Biochemist: The target is a DUF3828 domain-containing protein from Gammaproteobacteria.

Target sequence: METLEEELRTTALEFGARIVAREFEAAHALLSPQLASEISPGDLEHEFDEMIVHFDTEDAAPVPDALQKVDEDDFGVWVYMPIEGDGELEAINLALKKEDGQYRITDIEWGKVWKGA

Starting binder: MTERERDRARIARLREILRGIVEHADDAEALREYGRELRELRREFYNVSDSEELHNLYIYVRRAGRRLFRAAAAQ

The two are predicted to dock like this:
């Protein structure tokens, strides 16, 4: 398991915190210009609400100690950020790339991983 | 139709989409439509299916097309 750069980790967790606090404009501001042109703050709200539709609580939270790098490609470093609510687990998968000295989110994949038996 | 039968149909459709993004890699309109269809499929099954095969295939297809979908959106 590879450790994450502090600045990258901080950006990923800020995005997660904004999403679970339903601050979708603030979350949107963390996106790269290209991703921001493709999806709206309302799209973030829709995807989040669909992801957590089975949570029996309004209180969701990232699990910071379980944040981990899962891949790296030309979209950047991919991180898996678990989101929990009342014993249920989901996840937000983020690609992050440093642009002009600042990490930006270049892609988002909503949903937990599914392991084979 | 049972959910298991729906999952099999979705798996078959995902395989068709995977072939389609390869065959139409230079067709931005086709790629945008495939991207849209992938999003619609996810919305249909994500919260009702526990099929590991379906969920993993969806992720595979989305990742395989990621660069092409991004390029198509920019046109």
């Amino acid at each position: 398991m590879e450790t994450l750069e502090e600045e990258l980790r901080t950006t990923a967790l800020e995005f997660g915190a904004r999403i679970v606090a339903r601050e979708f404009e603030a979350a949107h501001a963390l996106l790269s210009p290209q991703l921001a042109s493709e999806i709206s703050p309302g799209d973030l709200e829709h995807e989040f609400d669909e992801m957590i539709v089975h949570f029996d609580t309004e209180d969701a939270a990232p699990v910071p100690d379980a944040l981990q790098k899962v891949d790296e490609d030309d979209f950047g470093v991919w991180v898996y950020m678990p989101i929990e609510g009342d014993g249920e687990l989901e996840a937000i998968n983020l690609a992050l790339k440093k642009e002009d000295g600042q990490y930006r989110i270049t892609d988002i994949e909503w949903g937990k991983v599914w392991k084979g038996a | 139709m049972t959910e298991r039968e729906r999952d099999r149909a979705r798996i078959a459709r995902l395989r068709e989409i995977l072939r389609g993004i390869v065959e139409h890699a230079d067709d931005a309109e086709a790629l945008r439509e495939y991207g849209r269809e992938l999003r619609e499929l996810r919305r249909e099954f994500y919260n009702v299916s526990d099929s590991e095969e379906l969920h993993n295939l969806y992720i595979y297809v989305r990742r395989a097309g990621r660069r092409l979908f991004r390029a198509a959106a920019a046109q």

Structural biologist: All structures and binding effects here are computed predictions, not measurements.

Biochemist: What happens with alanine in place of the binder's Arg42, valine in place of Ile59 and histidine in place of Arg66?

Structural biologist: This variant is predicted to impair binding. In the parent, our best design so far, Arg42 forms a salt bridge with target Glu47, and Arg66 with target Asp73 and Asp107. Losing those charges may matter, but the variant cannot be placed reliably.

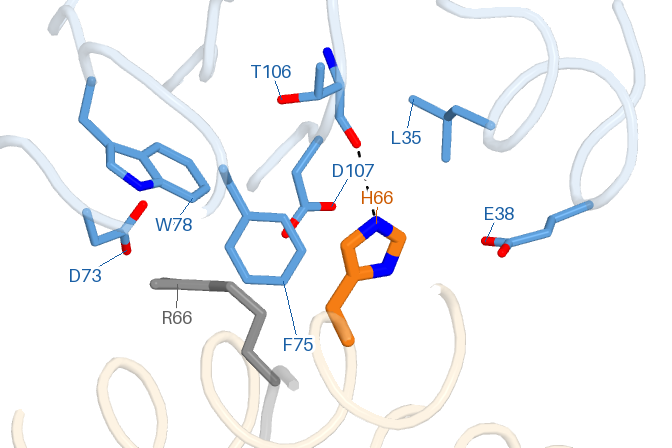
Histidine in place of Arg66 near target Asp73 and Asp107, with the old side chain gray, the new orange and target residues blue. Dashes in these pictures mark polar contacts in a single prediction; only those that persist from model to model count as bonds in the text.

Biochemist: And tyrosine in place of Arg43, with histidine in place of both Arg63 and Arg66?

Structural biologist: These mutations are also predicted to impair binding, leaving the binder's position uncertain. Arg43 pairs with target Glu50 and Arg63 with target Glu109. Tyrosine and mostly neutral histidine probably suit these acids less well.

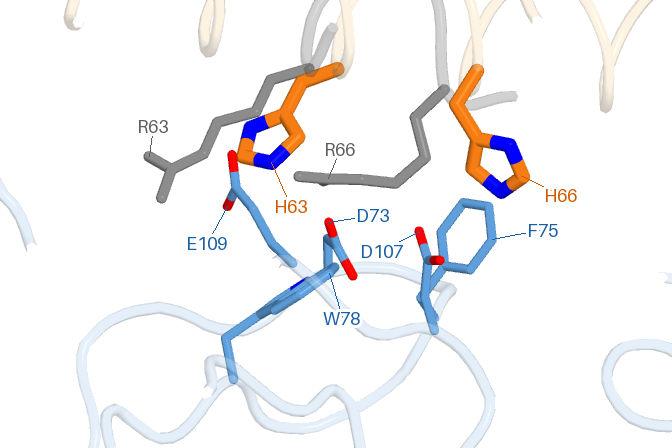
Histidines in place of Arg63 and Arg66, overlaid on the parent's pose near target Asp107 and Glu109.

Biochemist: What about isoleucine in place of His55, tyrosine in place of Ile59 and glutamine in place of Arg70?

Structural biologist: Together they are predicted to impair binding. The parent's His55 hydrogen-bonds to target Trp114, and Arg70 bridges target Glu38 and Asp107. Without a dependable new structure, the cause stays open.

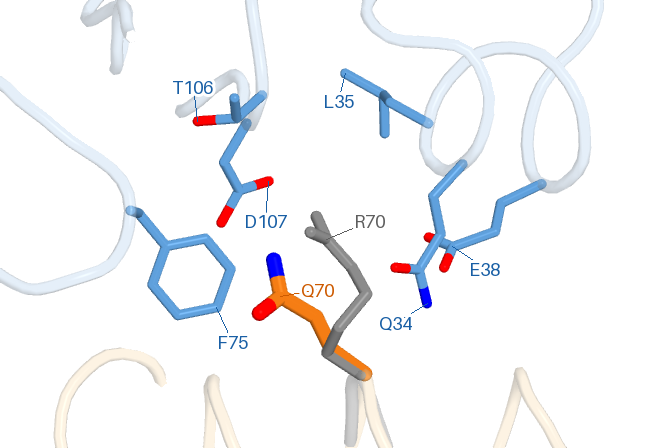
Glutamine in place of Arg70, overlaid on the parent's pose near target Glu38 and Asp107.

Biochemist: Lysine in place of Arg67?

Structural biologist: Predicted binding is essentially unchanged, so the parent stays. Lysine keeps the salt bridge to target Asp74 and also packs against it.

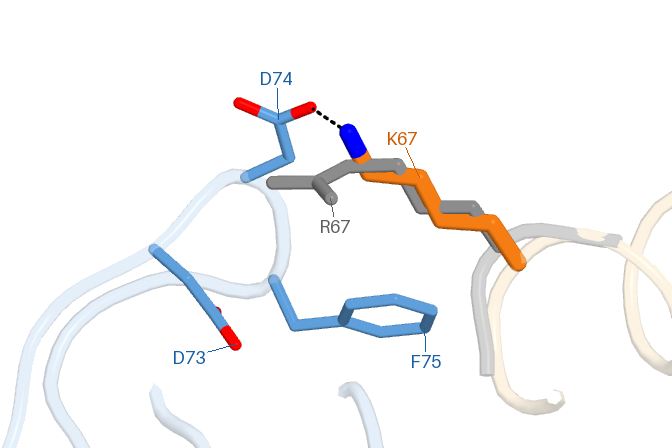
Lysine in place of Arg67, beside target Asp74.

Biochemist: What does arginine in place of Asn47 do?

Structural biologist: It is predicted to impair binding. This loop asparagine hydrogen-bonds to the target's Glu50 backbone and rests against its Val53 and His54. Arginine may be too long there, though its placement is unresolved.

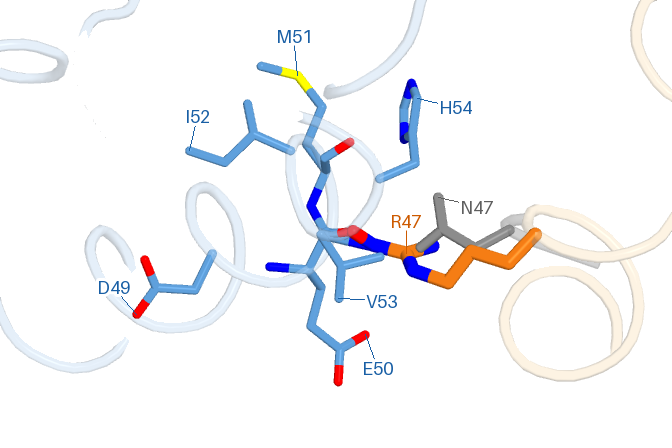
Arginine in place of Asn47, near target Glu50, Val53 and His54.

Biochemist: And serine in place of Asn47, tryptophan in place of Ser49 and isoleucine in place of His55?

Structural biologist: The combination is predicted to impair binding, and no clear complex emerges. Ser49 only grazes target Trp114, whereas His55 makes a hydrogen bond to it that isoleucine's side chain cannot. Any of the mutations could be responsible.

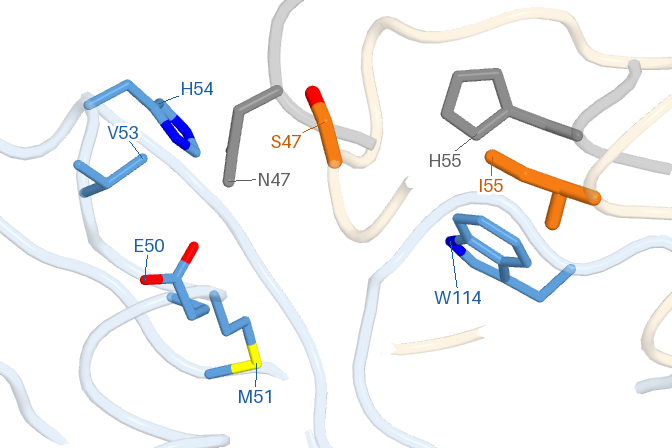
Serine in place of Asn47 and isoleucine in place of His55, with target His54 and Trp114.

Biochemist: How about phenylalanine in place of Tyr46, alanine in place of Asn47 and tyrosine in place of His55?

Structural biologist: That is predicted to impair binding. Tyr46 hydrogen-bonds to the target's Glu90 and Lys112 backbone. Removing its hydroxyl may contribute, but the variant's contacts are too uncertain to tell.

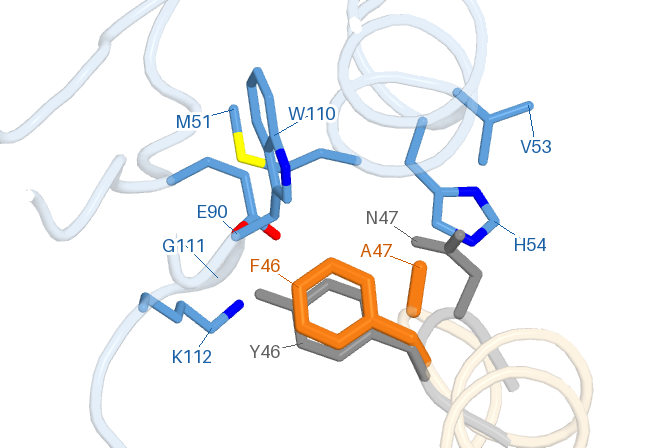
Phenylalanine in place of Tyr46 and alanine in place of Asn47, overlaid on the parent's pose near target His54 and Glu90.

Biochemist: Valine in place of Ile59, with histidine in place of both Arg67 and Arg70?

Structural biologist: Binding is predicted to stay about level, and the parent is retained. Val59 makes no lasting contact. His67 trades the salt bridge with target Asp74 for packing against target Phe75, while His70 hydrogen-bonds to target Glu38 and Asp107, perhaps compensating for arginine's lost bridges.

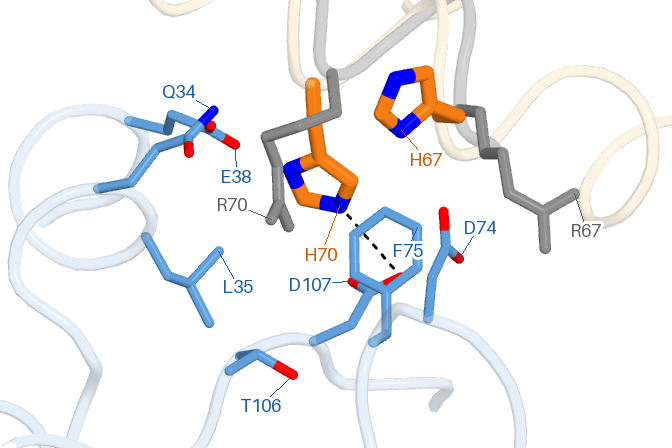
Histidines in place of Arg67 and Arg70, near target Glu38, Phe75 and Asp107.

Biochemist: What about reversing a charge, with lysine in place of Glu52?

Structural biologist: The predicted effect is neutral, so it is not kept. Both residues lie against target Lys115 and Gly116 and hydrogen-bond to nearby backbone, which may explain the indifference to charge.

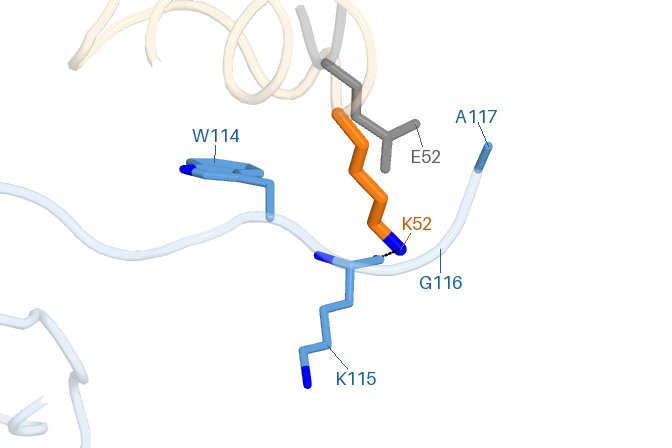
Lysine in place of Glu52, beside target Trp114, Lys115 and Gly116.

Biochemist: And valine in place of Arg42, tyrosine in place of Arg63 and leucine in place of Arg66?

Structural biologist: This set is predicted to impair binding, with no trustworthy docking arrangement. Uncharged side chains cannot replace the salt bridges to target Glu47, Glu109, Asp73 and Asp107, a plausible cause.

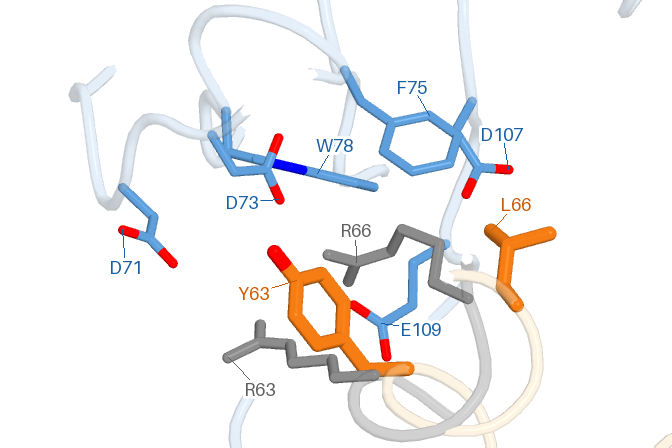
Tyrosine in place of Arg63 and leucine in place of Arg66, overlaid on the parent's pose near target Asp73 and Glu109.

Biochemist: Methionine in place of Asn56?

Structural biologist: It is predicted to improve binding greatly, and this variant becomes the parent. Asn56, on the third helix, only brushes target Trp114, and methionine has no steady partner, so its own contacts don't explain the gain. Elsewhere, binder Asp50 now meets target Trp114 and binder Arg63 reaches target Asp71 and Trp78, while binder His55 loses its hydrogen bond.

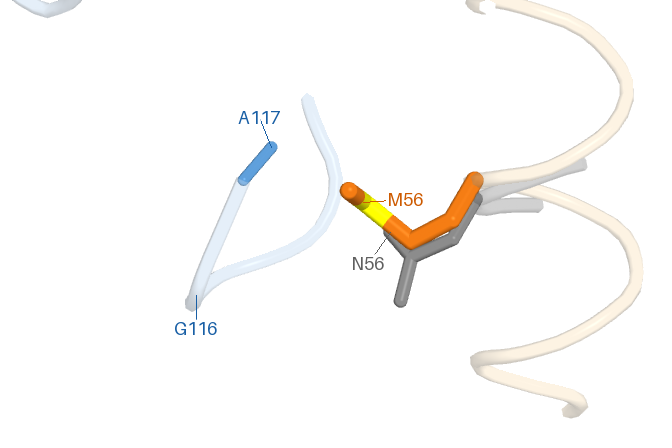
Methionine in place of Asn56 near target Gly116 and Ala117, with the old binder overlaid on the new pose.

Biochemist: What does lysine in place of Arg42 do?

Structural biologist: It is predicted to impair binding severely. Both residues hydrogen-bond to the target's Trp110 backbone, so that contact offers no explanation. Binder Asp50 and Glu52 lose their packing against target Trp114, hinting at a wider shift.

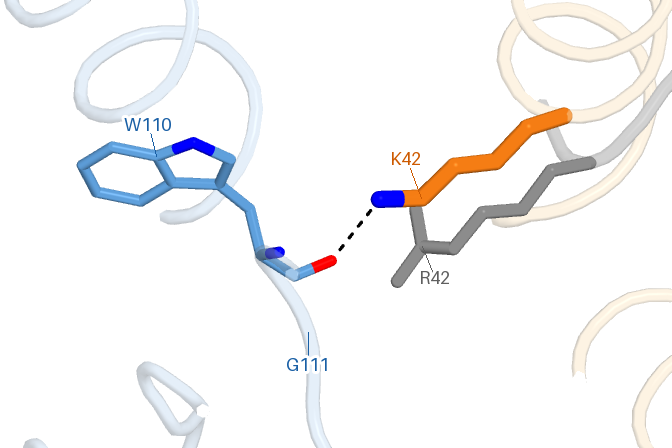
Lysine in place of Arg42, beside target Trp110 and Gly111.

Biochemist: How about histidine in place of Asn47, valine in place of Ile59 and tyrosine in place of Phe69?

Structural biologist: These are predicted to improve binding, and all carry forward. In the parent, Asn47 merely skims target His54; histidine packs against target Val53 and His54 and hydrogen-bonds to the Glu50 backbone. Contacts at positions 59 and 69 hardly change, making His47 a likely but unproven contributor.

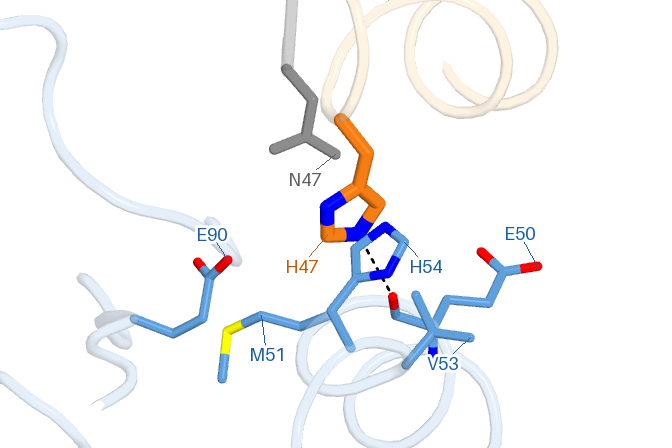
Histidine in place of Asn47, near target Glu50, Val53 and His54.

Biochemist: And isoleucine in place of both Val22 and Leu68, with lysine in place of Arg42?

Structural biologist: This variant is predicted to improve binding and becomes the parent. Lys42 keeps the backbone hydrogen bond and now adds a salt bridge to target Glu109. Binder Met56 and Val59 settle against target Trp114 and Glu109, respectively. Neither isoleucine steadily touches the target, but they or the previous mutations may alter how lysine fits.

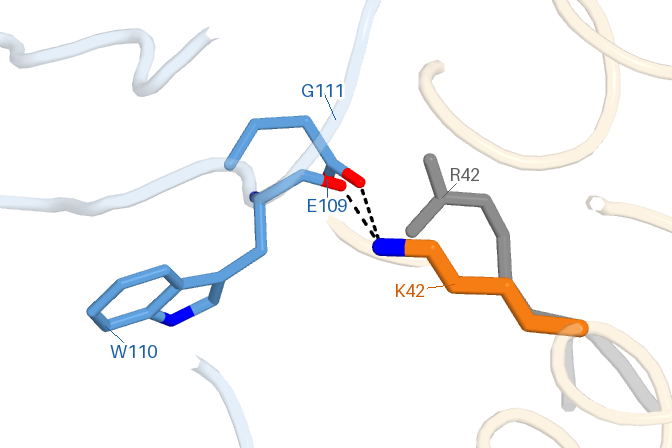
Lysine in place of Arg42, with target Glu109 and Trp110.

Biochemist: Arginine in place of Tyr46?

Structural biologist: That mutation is predicted to impair binding sharply. Arginine reaches the target's Met51 and Trp110 backbone, abandoning tyrosine's contacts with its Glu90, Gly111 and Lys112. The ring and hydroxyl apparently fit this site better than a flexible positive charge.

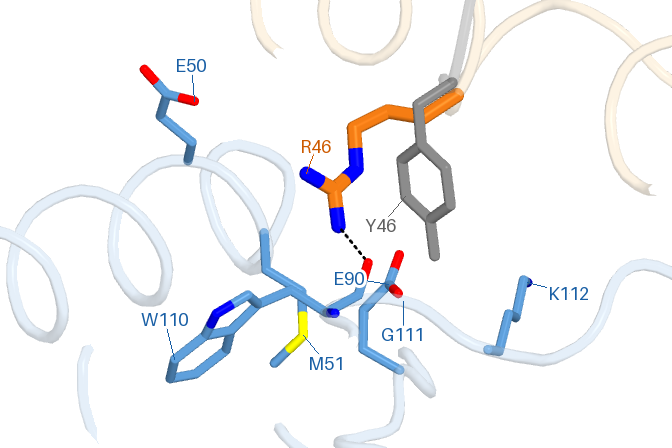
Arginine in place of Tyr46, among target Met51, Glu90 and Trp110.

Biochemist: What about glutamine in place of His47, with asparagine in place of both Arg66 and Arg67?

Structural biologist: They are predicted to impair binding heavily, and no convincing pose remains. In this parent, Arg66 pairs with target Glu38 and Asp107, and Arg67 with target Asp73 and Asp74. Asparagine lacks their reach and charge, though losing His47 may also count.

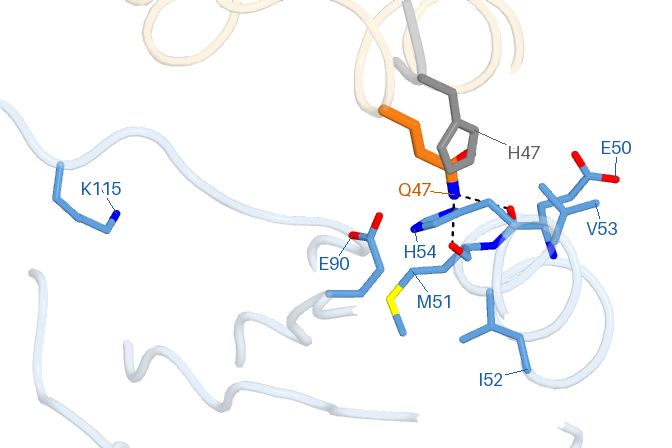
Glutamine in place of His47, near target Glu50, Val53 and His54.

Biochemist: Valine in place of Leu31, serine in place of Val59 and histidine in place of Arg62?

Structural biologist: This combination is predicted to impair binding. His62 still touches target Glu109 but loses arginine's salt bridges to the target's Asp107 and Glu109 and hydrogen bond to its Ile108 backbone. Ser59 swaps packing for a hydrogen bond to that glutamate, apparently too little compensation. Position 31 has no stable target contact either way.

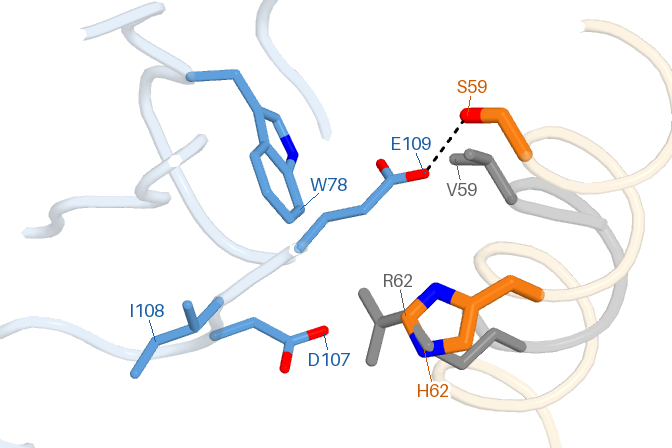
Histidine in place of Arg62 and serine in place of Val59, near target Asp107 and Glu109.

Biochemist: And lysine in place of Tyr46, isoleucine in place of His47 and tyrosine in place of Arg66?

Structural biologist: These are predicted to impair binding greatly. They replace the partners of target Glu90, His54 and Asp107 at once, and with the new complex unresolved, their effects cannot be separated.

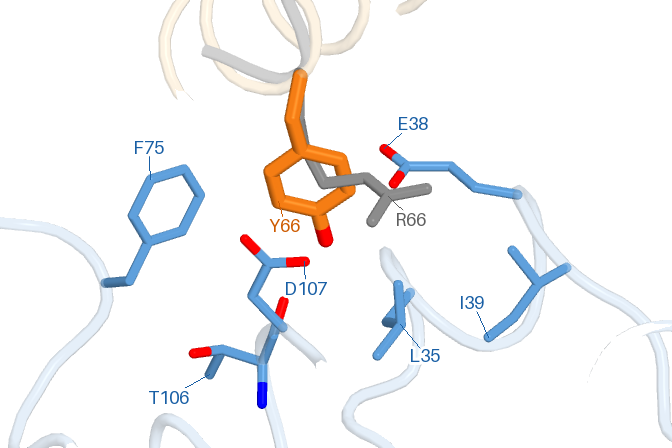
Tyrosine in place of Arg66, overlaid on the parent's pose near target Glu38, Phe75 and Asp107.

Biochemist: Which design comes out best?

Structural biologist: The one carrying Ile22, Lys42, His47, Met56, Val59, Ile68 and Tyr69, which is predicted to bind far better than the start.

Its sequence: MTERERDRARIARLREILRGIIEHADDAEALREYGRELRELKREFYHVSDSEELHMLYVYVRRAGRRIYRAAAAQ

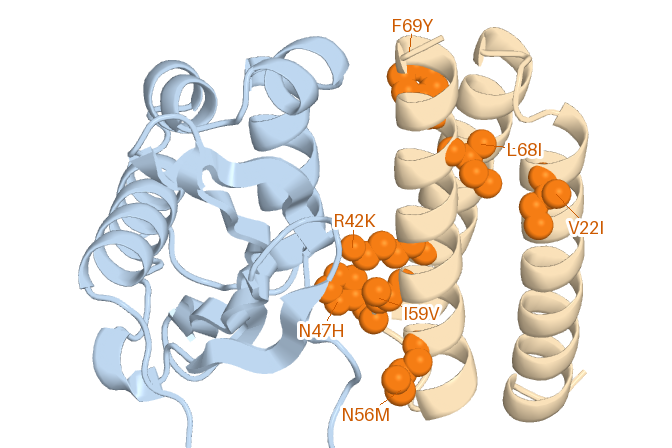
The final complex, with the target pale blue, the binder pale orange and side chains that differ from the start as orange spheres.

Biochemist: So what does this target want from a binder?

Structural biologist: The predictions favor long, positive side chains along the binder's third helix, where Arg62, Arg63, Arg66, Arg67 and Arg70 meet the acids around target Phe75. Every variant replacing Arg62, Arg63 or Arg66 fares worse, though always with other mutations, while histidines at 67 and 70 are tolerated in one combination.

They also favor tyrosine at 46 for target Glu90, a compact hydrogen-bonding residue such as histidine at 47, and methionine at 56, the clearest single gain, which ends up beside His55 against target Trp114. Position 42 seems to suit a positive hydrogen-bond donor, with lysine's value depending on the surrounding sequence. They argue against arginine at 46 or 47, and against stripping charge from the middle of the third helix.